Q: Which part of the bacterial flavin reductase RutF does this nanobody cover, and what are the starting sequences?
Target, RutF: MAVDNQTSNPHFTYYMSFYSGRMLIKYLPDGVGRYSKHSGQGTIQFRNNVMVQATDFRNAMSLLTSAVSVVTTAGMSGRFGFTASAVCSVTDTPPTLLVCMNQSASSHAHFLDNKILTVNVLGAHHEHISKAFSSKLTPEERFKHGEWIELETGSPVLDDALVSFDCEIDQIQQVGTHTILICPIVAIKQSQHDQSLVYFNRAYHQVGQTEIV
Binder, starting nanobody: EVQLVESGGGLVRAGGSLRLSCAASLRNPDYSITIMGWFRQDPGKEREFVAAISTDLGTTSYPDSVKGRFTISKDNARNAVYLQMNNLKPEDTAVYYCAVKVKIGGEPRRYMYWGQGTQVTVSS

In silico complex, binder last:
């Protein structure tokens, strides 16, 4: 069951629901219209879809605190990497993470072709590396920042990362401008560092200091 | 085992063209080629990347020094890769090596295999 819904109506309280890969806008009851059933909350009305504006989305997402990583790959043409915050644990059976990357990134095809990557979670001392891997520097110039080793796949592993997840890329899903990479983990290297680099409200912050003021 | 046979090298005048070919033979059905490519090497220098093509998506990659002049292509059915080299310069003189990356079964490691090389000489 999926229908187009009209744009927001100030006389209604509404919520978003998803059914079979389609988005529906549902209103909580105010006594108008007829809708399909739902449990526990009154009458649902069909309306046109409402799209969140890209600027509003980006502003809201800037408030979602994220760990900062450098995601790397290696292939016949060299090493590639980019700064990422869109990394998420998926399951531990088998151990799997996901990475979202912009399809417009110059390295995008290399990740898809190489089918391997490492997620290098940055420590508090790595802001410079984060900036290098999000800059206009060439891949060769980017990798001059930090010391890089290999584990199992051959993807570059930042030697002093907070933790590195060495992965294969198993599944690929394109969504709008981005690609979701589903990545089973084949090796993990953890350092002795205990302070994380995070990004919040468009600025870098550090987490994990043990001394309280 | 993976074996690579290059052909098509030779002597050519500056501005000319050559087409290199490389055929890969795989003795084990668990082996699969993921990327094929070409490198070149002058005596006393490190090997330089020249071109790569993925067997899956067919994505090509070139350094700036050859972009627009060299074209890599493949024939997956024959496990073959080709390098069309146009507008050749004396600086392109080198031994050219075919290379492939191979995945073995479920192993996460990719293995690089090299051909024996073919000489390309560009006279001014």
């Amino acid at each position: 069951m999926a229908v187009d819904n009209q744009t927001s109506n100030p006389h209604f309280t509404y919520y978003m629901s998803f059914y079979s890969g389609r988005m529906l806008i549902k209103y909580l009851p105010d006594g108008v219209g007829r809708y399909s059933k739902h449990s526990g909350q009154g009458t649902i009305q069909f309306r046109n879809n409402v799209m969140v504006q890209a600027t509003d989305f980006r502003n809201a997402m800037s408030l979602l605190t994220s760990a900062v990583s450098v995601v790397t790959t290696a292939g016949m043409s060299g090493r590639f990497g980019f700064t990422a915050s869109a990394v998420c644990s998926v399951t531990d059976t088998p151990p799997t993470l996901l990475v979202c990357m912009n399809q417009s990134a110059s390295s995008h095809a290399h990740f898809l072709d190489n089918k391997i990557l490492t997620v290098n979670v940055l420590g508090a001392h790595h802001e410079h590396i984060s900036k290098a891997f999000s800059s206009k520097l060439t891949p060769e110039e980017r990798f001059k920042h930090g010391e890089w080793i290999e584990l199992e796949t051959g993807s570059p592993v930042l030697d002093d990362a907070l933790v590195s997840f060495d992965c294969e890329i198993d599944q690929i899903q394109q969504v709008g401008t981005h690609t979701i990479l589903i990545c089973p983990i084949v090796a993990i290297k953890q350092s002795q560092h205990d302070q994380s680099l995070v990004y919040f409200n468009r600025a870098y912050h550090q987490v994990g200091q043990t001394e309280i003021v | 085992e993976v074996q690579l046979v290059e052909s098509g090298g030779g002597l050519v005048r500056a501005g000319g063209s050559l087409r290199l070919s490389c055929a890969a033979s795989l003795r084990n059905p668990d082996y699969s080629i993921t990327i094929m490519g070409w490198f070149r090497q002058d005596p006393g220098k490190e090997r330089e990347f020249v071109a790569a093509i993925s067997t899956d998506l067919g994505t090509t990659s070139y350094p700036d020094s050859v972009k627009g002049r060299f074209t890599i292509s493949k024939d997956n059915a024959r496990n073959a890769v080709y390098l069309q080299m146009n507008n050749l310069k004396p600086e392109d003189t080198a031994v050219y090596y075919c290379a492939v990356k191979v995945k073995i079964g479920g192993e996460p490691r990719r293995y690089m295999y090299w051909g024996q090389g073919t000489q390309v000489t560009v006279s001014s």

A: It covers a patch with three characters. In the middle is an exposed methionine, the target's Met76, touched by the binder's Ile35, Phe39, Phe49, Ala52, Ala99, Lys101 and Met112. To one side, the second binding loop (CDR2) meets a helix end and the loop after it: Ser54 and Thr59 hydrogen-bond to the target's Asp113, Asp56 forms a salt bridge with its Lys115, and Leu57 rests on its Leu112. To the other side, the third loop (CDR3) reaches an acidic area, where Lys103 and Arg110 pair with the target's Glu168 and Pro108 lies against Glu152, Glu168 and Val186. Residues are counted straight along each chain, not by an antibody scheme. Structures and binding effects here are all computed, not measured, and may be mistaken.

Q: The starting nanobody is the first reference. What do Asp56Gly in CDR2 and Val100Leu in CDR3 do together?

A: The design is predicted to bind far more weakly, so the reference stands. In the reference, Asp56 pairs with the target's Lys115, while Val100 only grazes Met76. Glycine has no side chain to carry a charge, which probably costs the salt bridge. The model can't place this variant reliably, so its new contacts are unknown, and Val100Leu may share the blame.

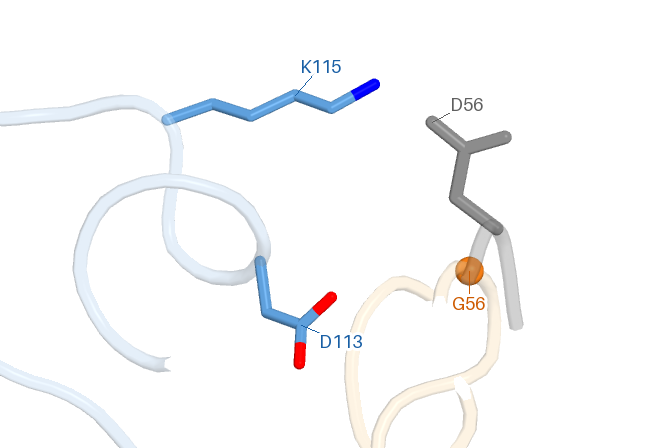
Asp56Gly near the target's Asp113 and Lys115, with the old side chain in gray, the new one in orange and the target's residues in blue. Here and below, any dashes link polar atoms that lie close in one sampled model; the text follows the consensus of the predictions, so the two can differ.

Q: Next, Val100Ile and Lys103Arg, both in CDR3?

A: This design is also predicted to bind far more weakly, and neither edit is kept. Lys103 forms a salt bridge with the target's Glu168. Arginine keeps the positive charge, so charge alone doesn't account for the drop; its bulkier head may fit less well. Val100Ile is a small change beside Met76, and the pair can't be separated.

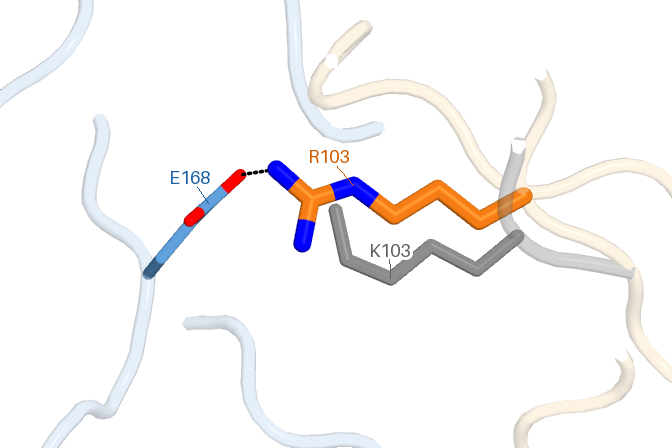
Lys103Arg beside the target's Glu168.

Q: What about Pro108Gly with Arg109Asp, neighbors near the tip of CDR3?

A: Binding is predicted to be far weaker, and the reference is unchanged. Pro108 rests on the target's Glu152, Glu168 and Val186, and Arg109 lightly touches Leu151 and Glu152. Aspartate puts a negative charge where the target is already negative, so repulsion is a likely factor. Glycine also removes the proline's contact surface, and either edit could be responsible.

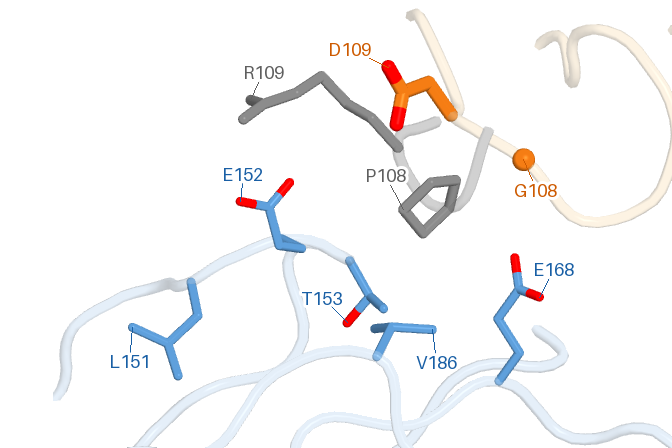
Pro108Gly and Arg109Asp laid onto the reference's pose, near the target's Leu151, Glu152, Thr153, Glu168 and Val186.

Q: And Lys103Arg combined with Pro108Val?

A: The prediction is again far weaker binding, and both edits are dropped. Lys103 holds Glu168 through opposite charges, and Pro108 covers the neighboring surface. Both replacements keep the general character, positive for positive and nonpolar for nonpolar. That suggests this corner depends on exact shape as well as chemical type, though no dependable pose exists to check it.

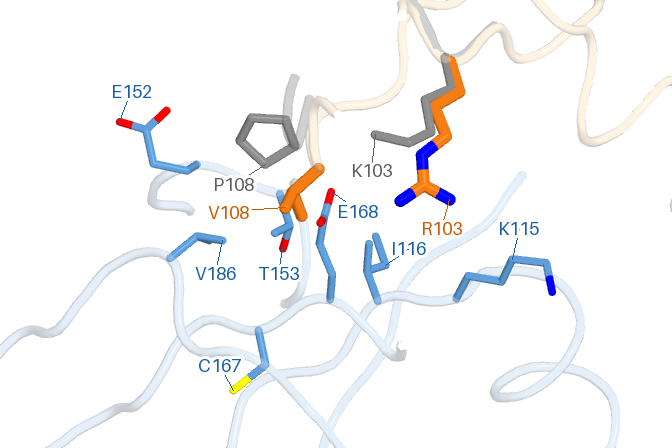
Lys103Arg and Pro108Val laid onto the reference's pose, around the target's Lys115, Ile116, Glu152, Thr153, Cys167, Glu168 and Val186.

Q: Pro108Val also comes up with Met36Leu, in CDR1. How does that design do?

A: It is predicted to bind far more weakly, and the reference holds. This time the contacts can be read, and they hardly change: Val108 still lies against the target's Glu152, Glu168 and Val186, and Leu36 still brushes Met76, as Met36 does. The contacts therefore don't explain the loss. Valine lacks proline's rigid ring, so a less settled loop is one possibility.

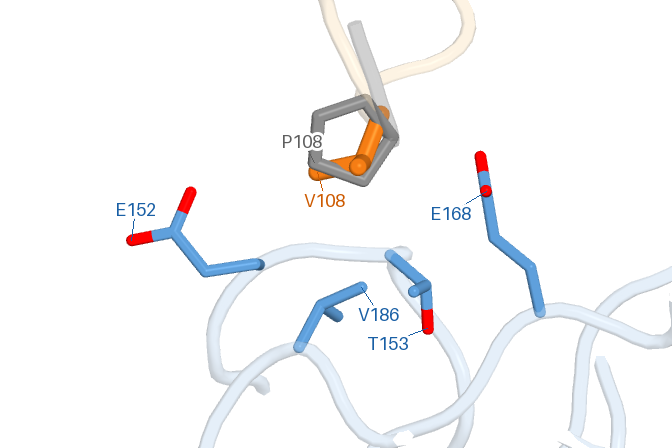
Pro108Val near the target's Glu152, Thr153, Glu168 and Val186.

Q: Thr59Lys in CDR2 with Met112Gln in CDR3?

A: Far weaker binding is predicted, so neither edit goes forward. Thr59 makes a hydrogen bond to the target's Asp113 and sits against it; Met112 lies on Met76. A lysine might be expected to like an aspartate, but any such attraction doesn't rescue the design. Glutamine is also more polar than the methionine it replaces, which may suit Met76 less well there.

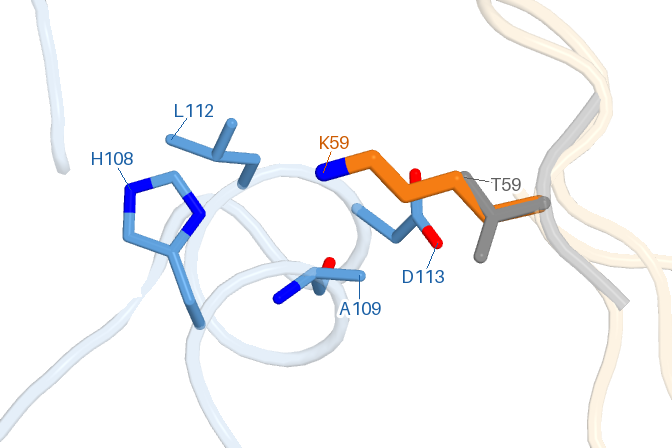
Thr59Lys laid onto the reference's pose, near the target's His108, Ala109, Leu112 and Asp113.

Q: Then Ala99Pro and Arg110Ser, at opposite ends of CDR3?

A: The computed binding falls a long way, and the reference remains. Ala99 sits on the target's Met76; Arg110 covers Ile116 and pairs with Glu168. Serine can't carry that charge, and proline restricts the backbone where alanine does not. Which matters more is open, since the two changes arrive together and the variant's pose is uncertain.

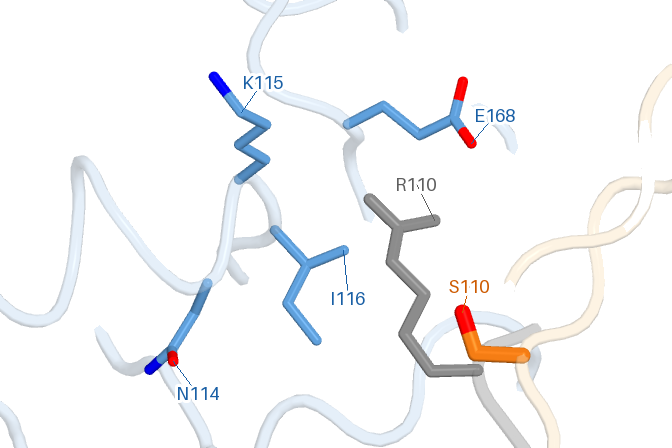
Arg110Ser laid onto the reference's pose, near the target's Asn114, Lys115, Ile116 and Glu168.

Q: How about Gly37Ser in CDR1 with Asp56Glu in CDR2?

A: The design is predicted to bind far more weakly, and it is set aside. Asp56 pairs with the target's Lys115, and glutamate has the same charge on a longer side chain. If this edit contributes, length matters as well as charge. Gly37 only skims Met76, but serine adds bulk there, so it stays a suspect too.

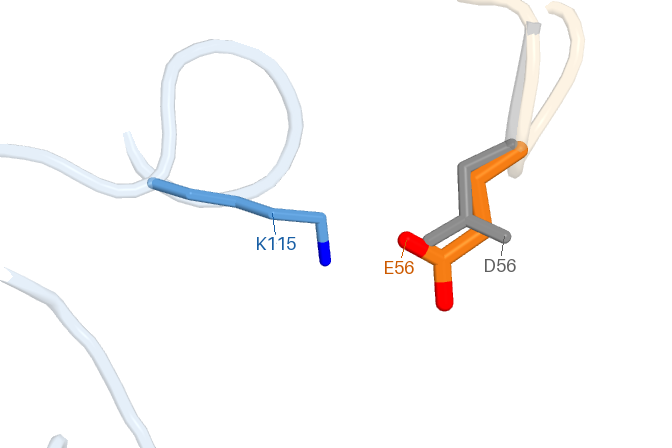
Asp56Glu laid onto the reference's pose, beside the target's Lys115.

Q: Ile35Leu in CDR1 and Lys101Glu in CDR3?

A: This one is predicted to bind more weakly, a plain loss, and the reference is kept. Ile35 rests firmly on the target's Met76; Leu35 touches it only lightly, along with Asp113 and Asn114. Glu101 stays on Met76 and gains a hydrogen bond to its backbone, yet Arg110, itself unedited, loses its salt bridge with Glu168. The weaker hold on Met76 may outweigh the new bond.

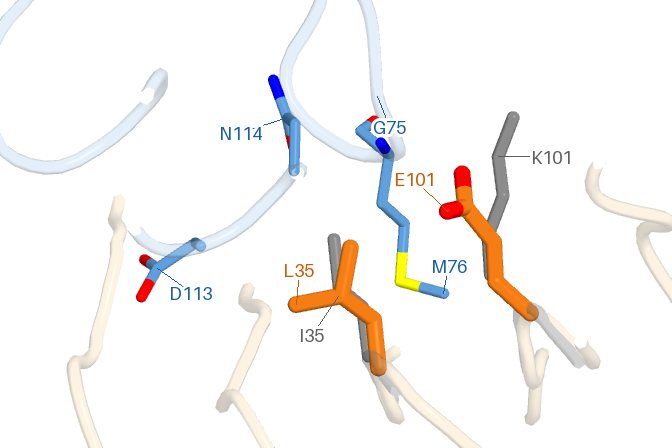
Ile35Leu and Lys101Glu around the target's Gly75, Met76, Asp113 and Asn114.

Q: Ala52Pro and Ser61Asn, both in CDR2?

A: Predicted binding is far weaker, and neither change is adopted. Ala52 sits against the target's Met76, while Ser61 makes slight contact with Ser77 and His110. Both replacements are larger, so crowding is a reasonable guess, but the model gives no trustworthy pose in which to see it.

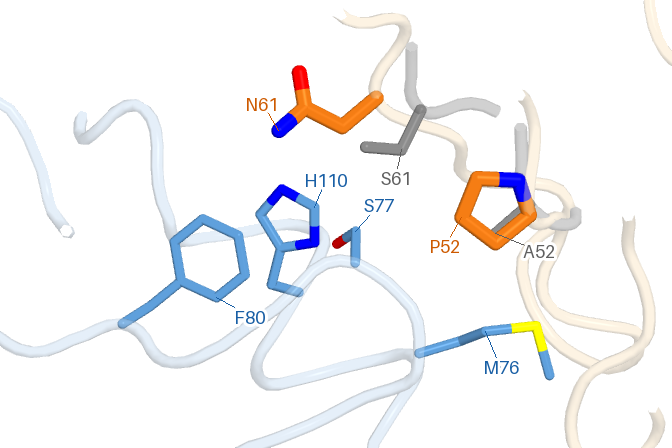
Ala52Pro and Ser61Asn laid onto the reference's pose, near the target's Met76, Ser77, Phe80 and His110.

Q: Asp56Val with Thr59Phe, again in CDR2?

A: The prediction is much weaker binding, leaving the reference in place. Asp56 has its salt bridge with the target's Lys115 and Thr59 its hydrogen bond to Asp113. Valine and phenylalanine have nonpolar side chains that can replace neither interaction. Facing charged partners, that loss is the likeliest reason, though the share of each edit is unknown.

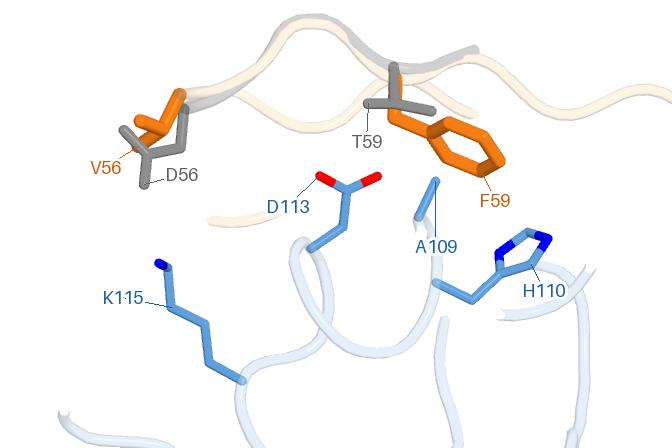
Asp56Val and Thr59Phe laid onto the reference's pose, near the target's Ala109, His110, Asp113 and Lys115.

Q: Gly106Ala and Pro108Gly in CDR3?

A: Far weaker binding is predicted, and both edits are left out. Pro108 covers part of the target's Glu152, Glu168 and Val186, and glycine has no side chain to do so. Gly106 comes only marginally near Glu168. The lost proline surface is a plausible cause, but the added methyl group of alanine can't be ruled out.

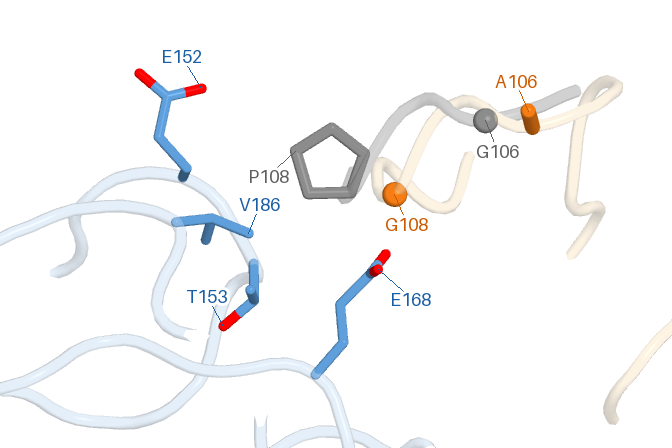
Gly106Ala and Pro108Gly laid onto the reference's pose, near the target's Glu152, Thr153, Glu168 and Val186.

Q: Thr59Ile in CDR2 and Arg110Tyr in CDR3?

A: The design is predicted to bind far more weakly, so the reference is unaltered. Isoleucine is close to threonine in size but can't make the hydrogen bond to the target's Asp113. Tyrosine has no positive charge for Glu168, though it could in principle still cover Ile116. Either loss might count, and the pose is too uncertain to say.

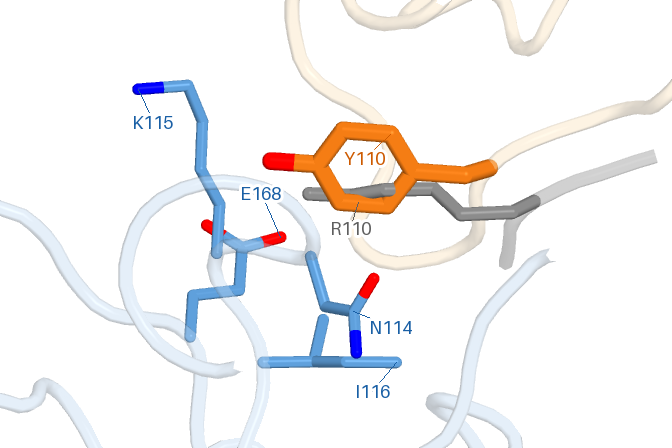
Arg110Tyr near the target's Asn114, Lys115, Ile116 and Glu168.

Q: Asp56Glu returns, now with Ser61Gly. What happens?

A: Predicted binding again drops sharply, and nothing is carried over. The target's Lys115 would still face a negative charge, but on a longer side chain, which may not fit the space. Ser61 touches Ser77 and His110 only faintly, and glycine gives up even that while loosening the backbone. The split between the two is unresolved.

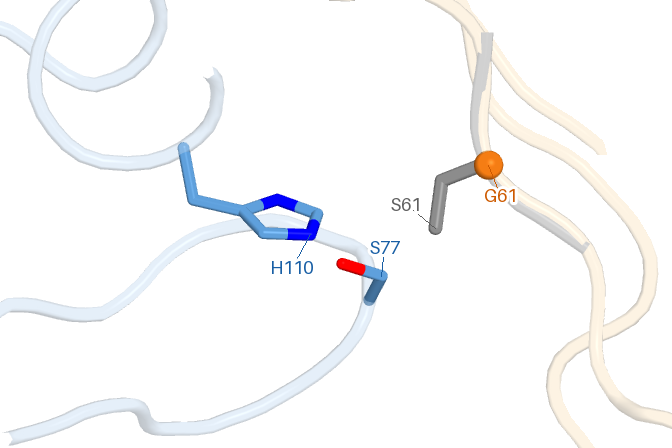
Ser61Gly laid onto the reference's pose, near the target's Ser77 and His110.

Q: Ile35Gln in CDR1 with Arg110Pro in CDR3?

A: This design is predicted to bind more tightly, and it becomes the new reference with both edits. Gln35 still lies on the target's Met76 and adds a side-chain hydrogen bond to its backbone, a likely benefit of the polar group. Pro110 keeps the contact with Ile116 but gives up the salt bridge with Glu168, so that bridge seems dispensable in this setting. Elsewhere, Leu57 gains contact with Asp113 and Arg109 with Thr153, while Pro108 moves off Glu168. The edits aren't tested apart.

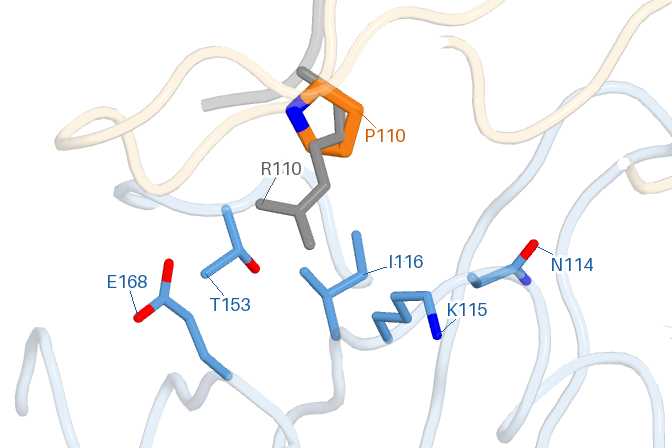
Arg110Pro near the target's Asn114, Lys115, Ile116, Thr153 and Glu168.

Q: On that new reference, Gly37Glu in CDR1 and Thr59Lys in CDR2?

A: Binding is predicted to be far weaker, and the reference stays with Gln35 and Pro110. Thr59 now touches the target's Ala109 as well as hydrogen-bonding to Asp113. Lysine is much longer than threonine, and its charge again brings no visible rescue. Gly37Glu puts a large charged group near Met76, so it may be at fault as well.

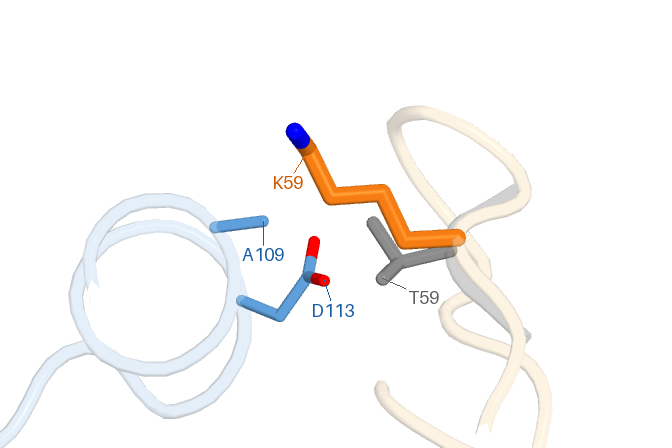
Thr59Lys laid onto the reference's pose, near the target's Ala109 and Asp113.

Q: And Gly105Arg with Glu107Arg, in CDR3?

A: The design is predicted to bind more tightly, and both edits join the reference. The contacts don't show why: residue 105 has no lasting contact with the target before or after, and residue 107 only skirts Glu168 in both cases. Two added positive charges, and one negative charge removed, could favor the acidic surface from a distance, but that is only an inference.

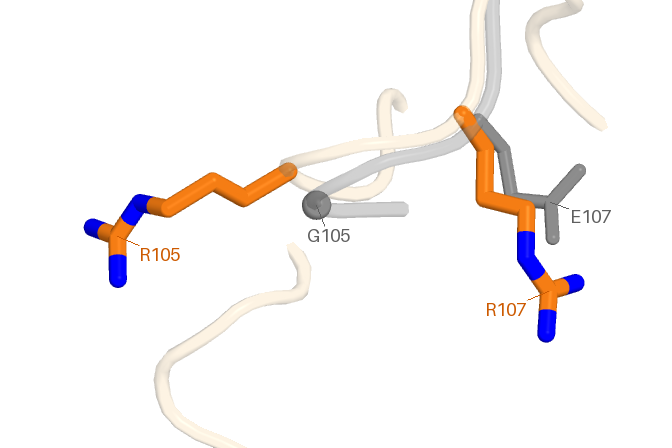
Gly105Arg and Glu107Arg in CDR3, with no target residue close enough to be drawn.

Q: Which design ends up best, and how does it compare with the start?

A: The last reference does, carrying Ile35Gln, Gly105Arg, Glu107Arg and Arg110Pro. It is predicted to bind far more tightly than the starting nanobody, in a pose the model holds with confidence.
Final nanobody: EVQLVESGGGLVRAGGSLRLSCAASLRNPDYSITQMGWFRQDPGKEREFVAAISTDLGTTSYPDSVKGRFTISKDNARNAVYLQMNNLKPEDTAVYYCAVKVKIRGRPRPYMYWGQGTQVTVSS

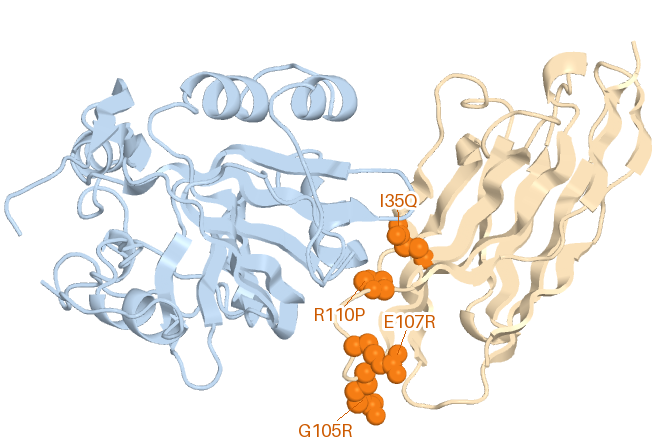
The whole final complex, with the target in pale blue, the binder in pale orange and the side chains that differ from the start as orange spheres.

Q: What, then, does this target want from a binder?

A: The predictions favor three things, with one caution: every edit is tried in a pair, so no position is judged alone.

At the target's Met76, they favor a snug, mostly nonpolar surface from Phe39, Phe49, Ala52 and Met112, plus a polar side chain at 35 that can also bond to the backbone. Glutamine appears there in a stronger design, leucine in a weaker one.

At the helix end, they favor keeping Asp56 for Lys115 and Thr59 for Asp113. Glycine, valine and glutamate at 56, and lysine, phenylalanine and isoleucine at 59, all appear only in far weaker designs.

On the acidic side, they favor positive charge. Lys103 pairs with Glu168, and in the final model Arg109 pairs with Glu150 and hydrogen-bonds to the backbone of Leu151 and Glu152. Arginine at 105 and 107 comes with a gain, while aspartate at 109 comes with a large loss. Still, charge isn't everything: arginine in place of Lys103 fares badly twice. Pro108 is best kept, since glycine and valine both coincide with large losses. At 110, proline against Ile116 does well in its pairing, where serine and tyrosine do not in theirs.

What to avoid, then, is swapping a close-fitting residue for a merely similar one, or placing negative charge beside the target's glutamates.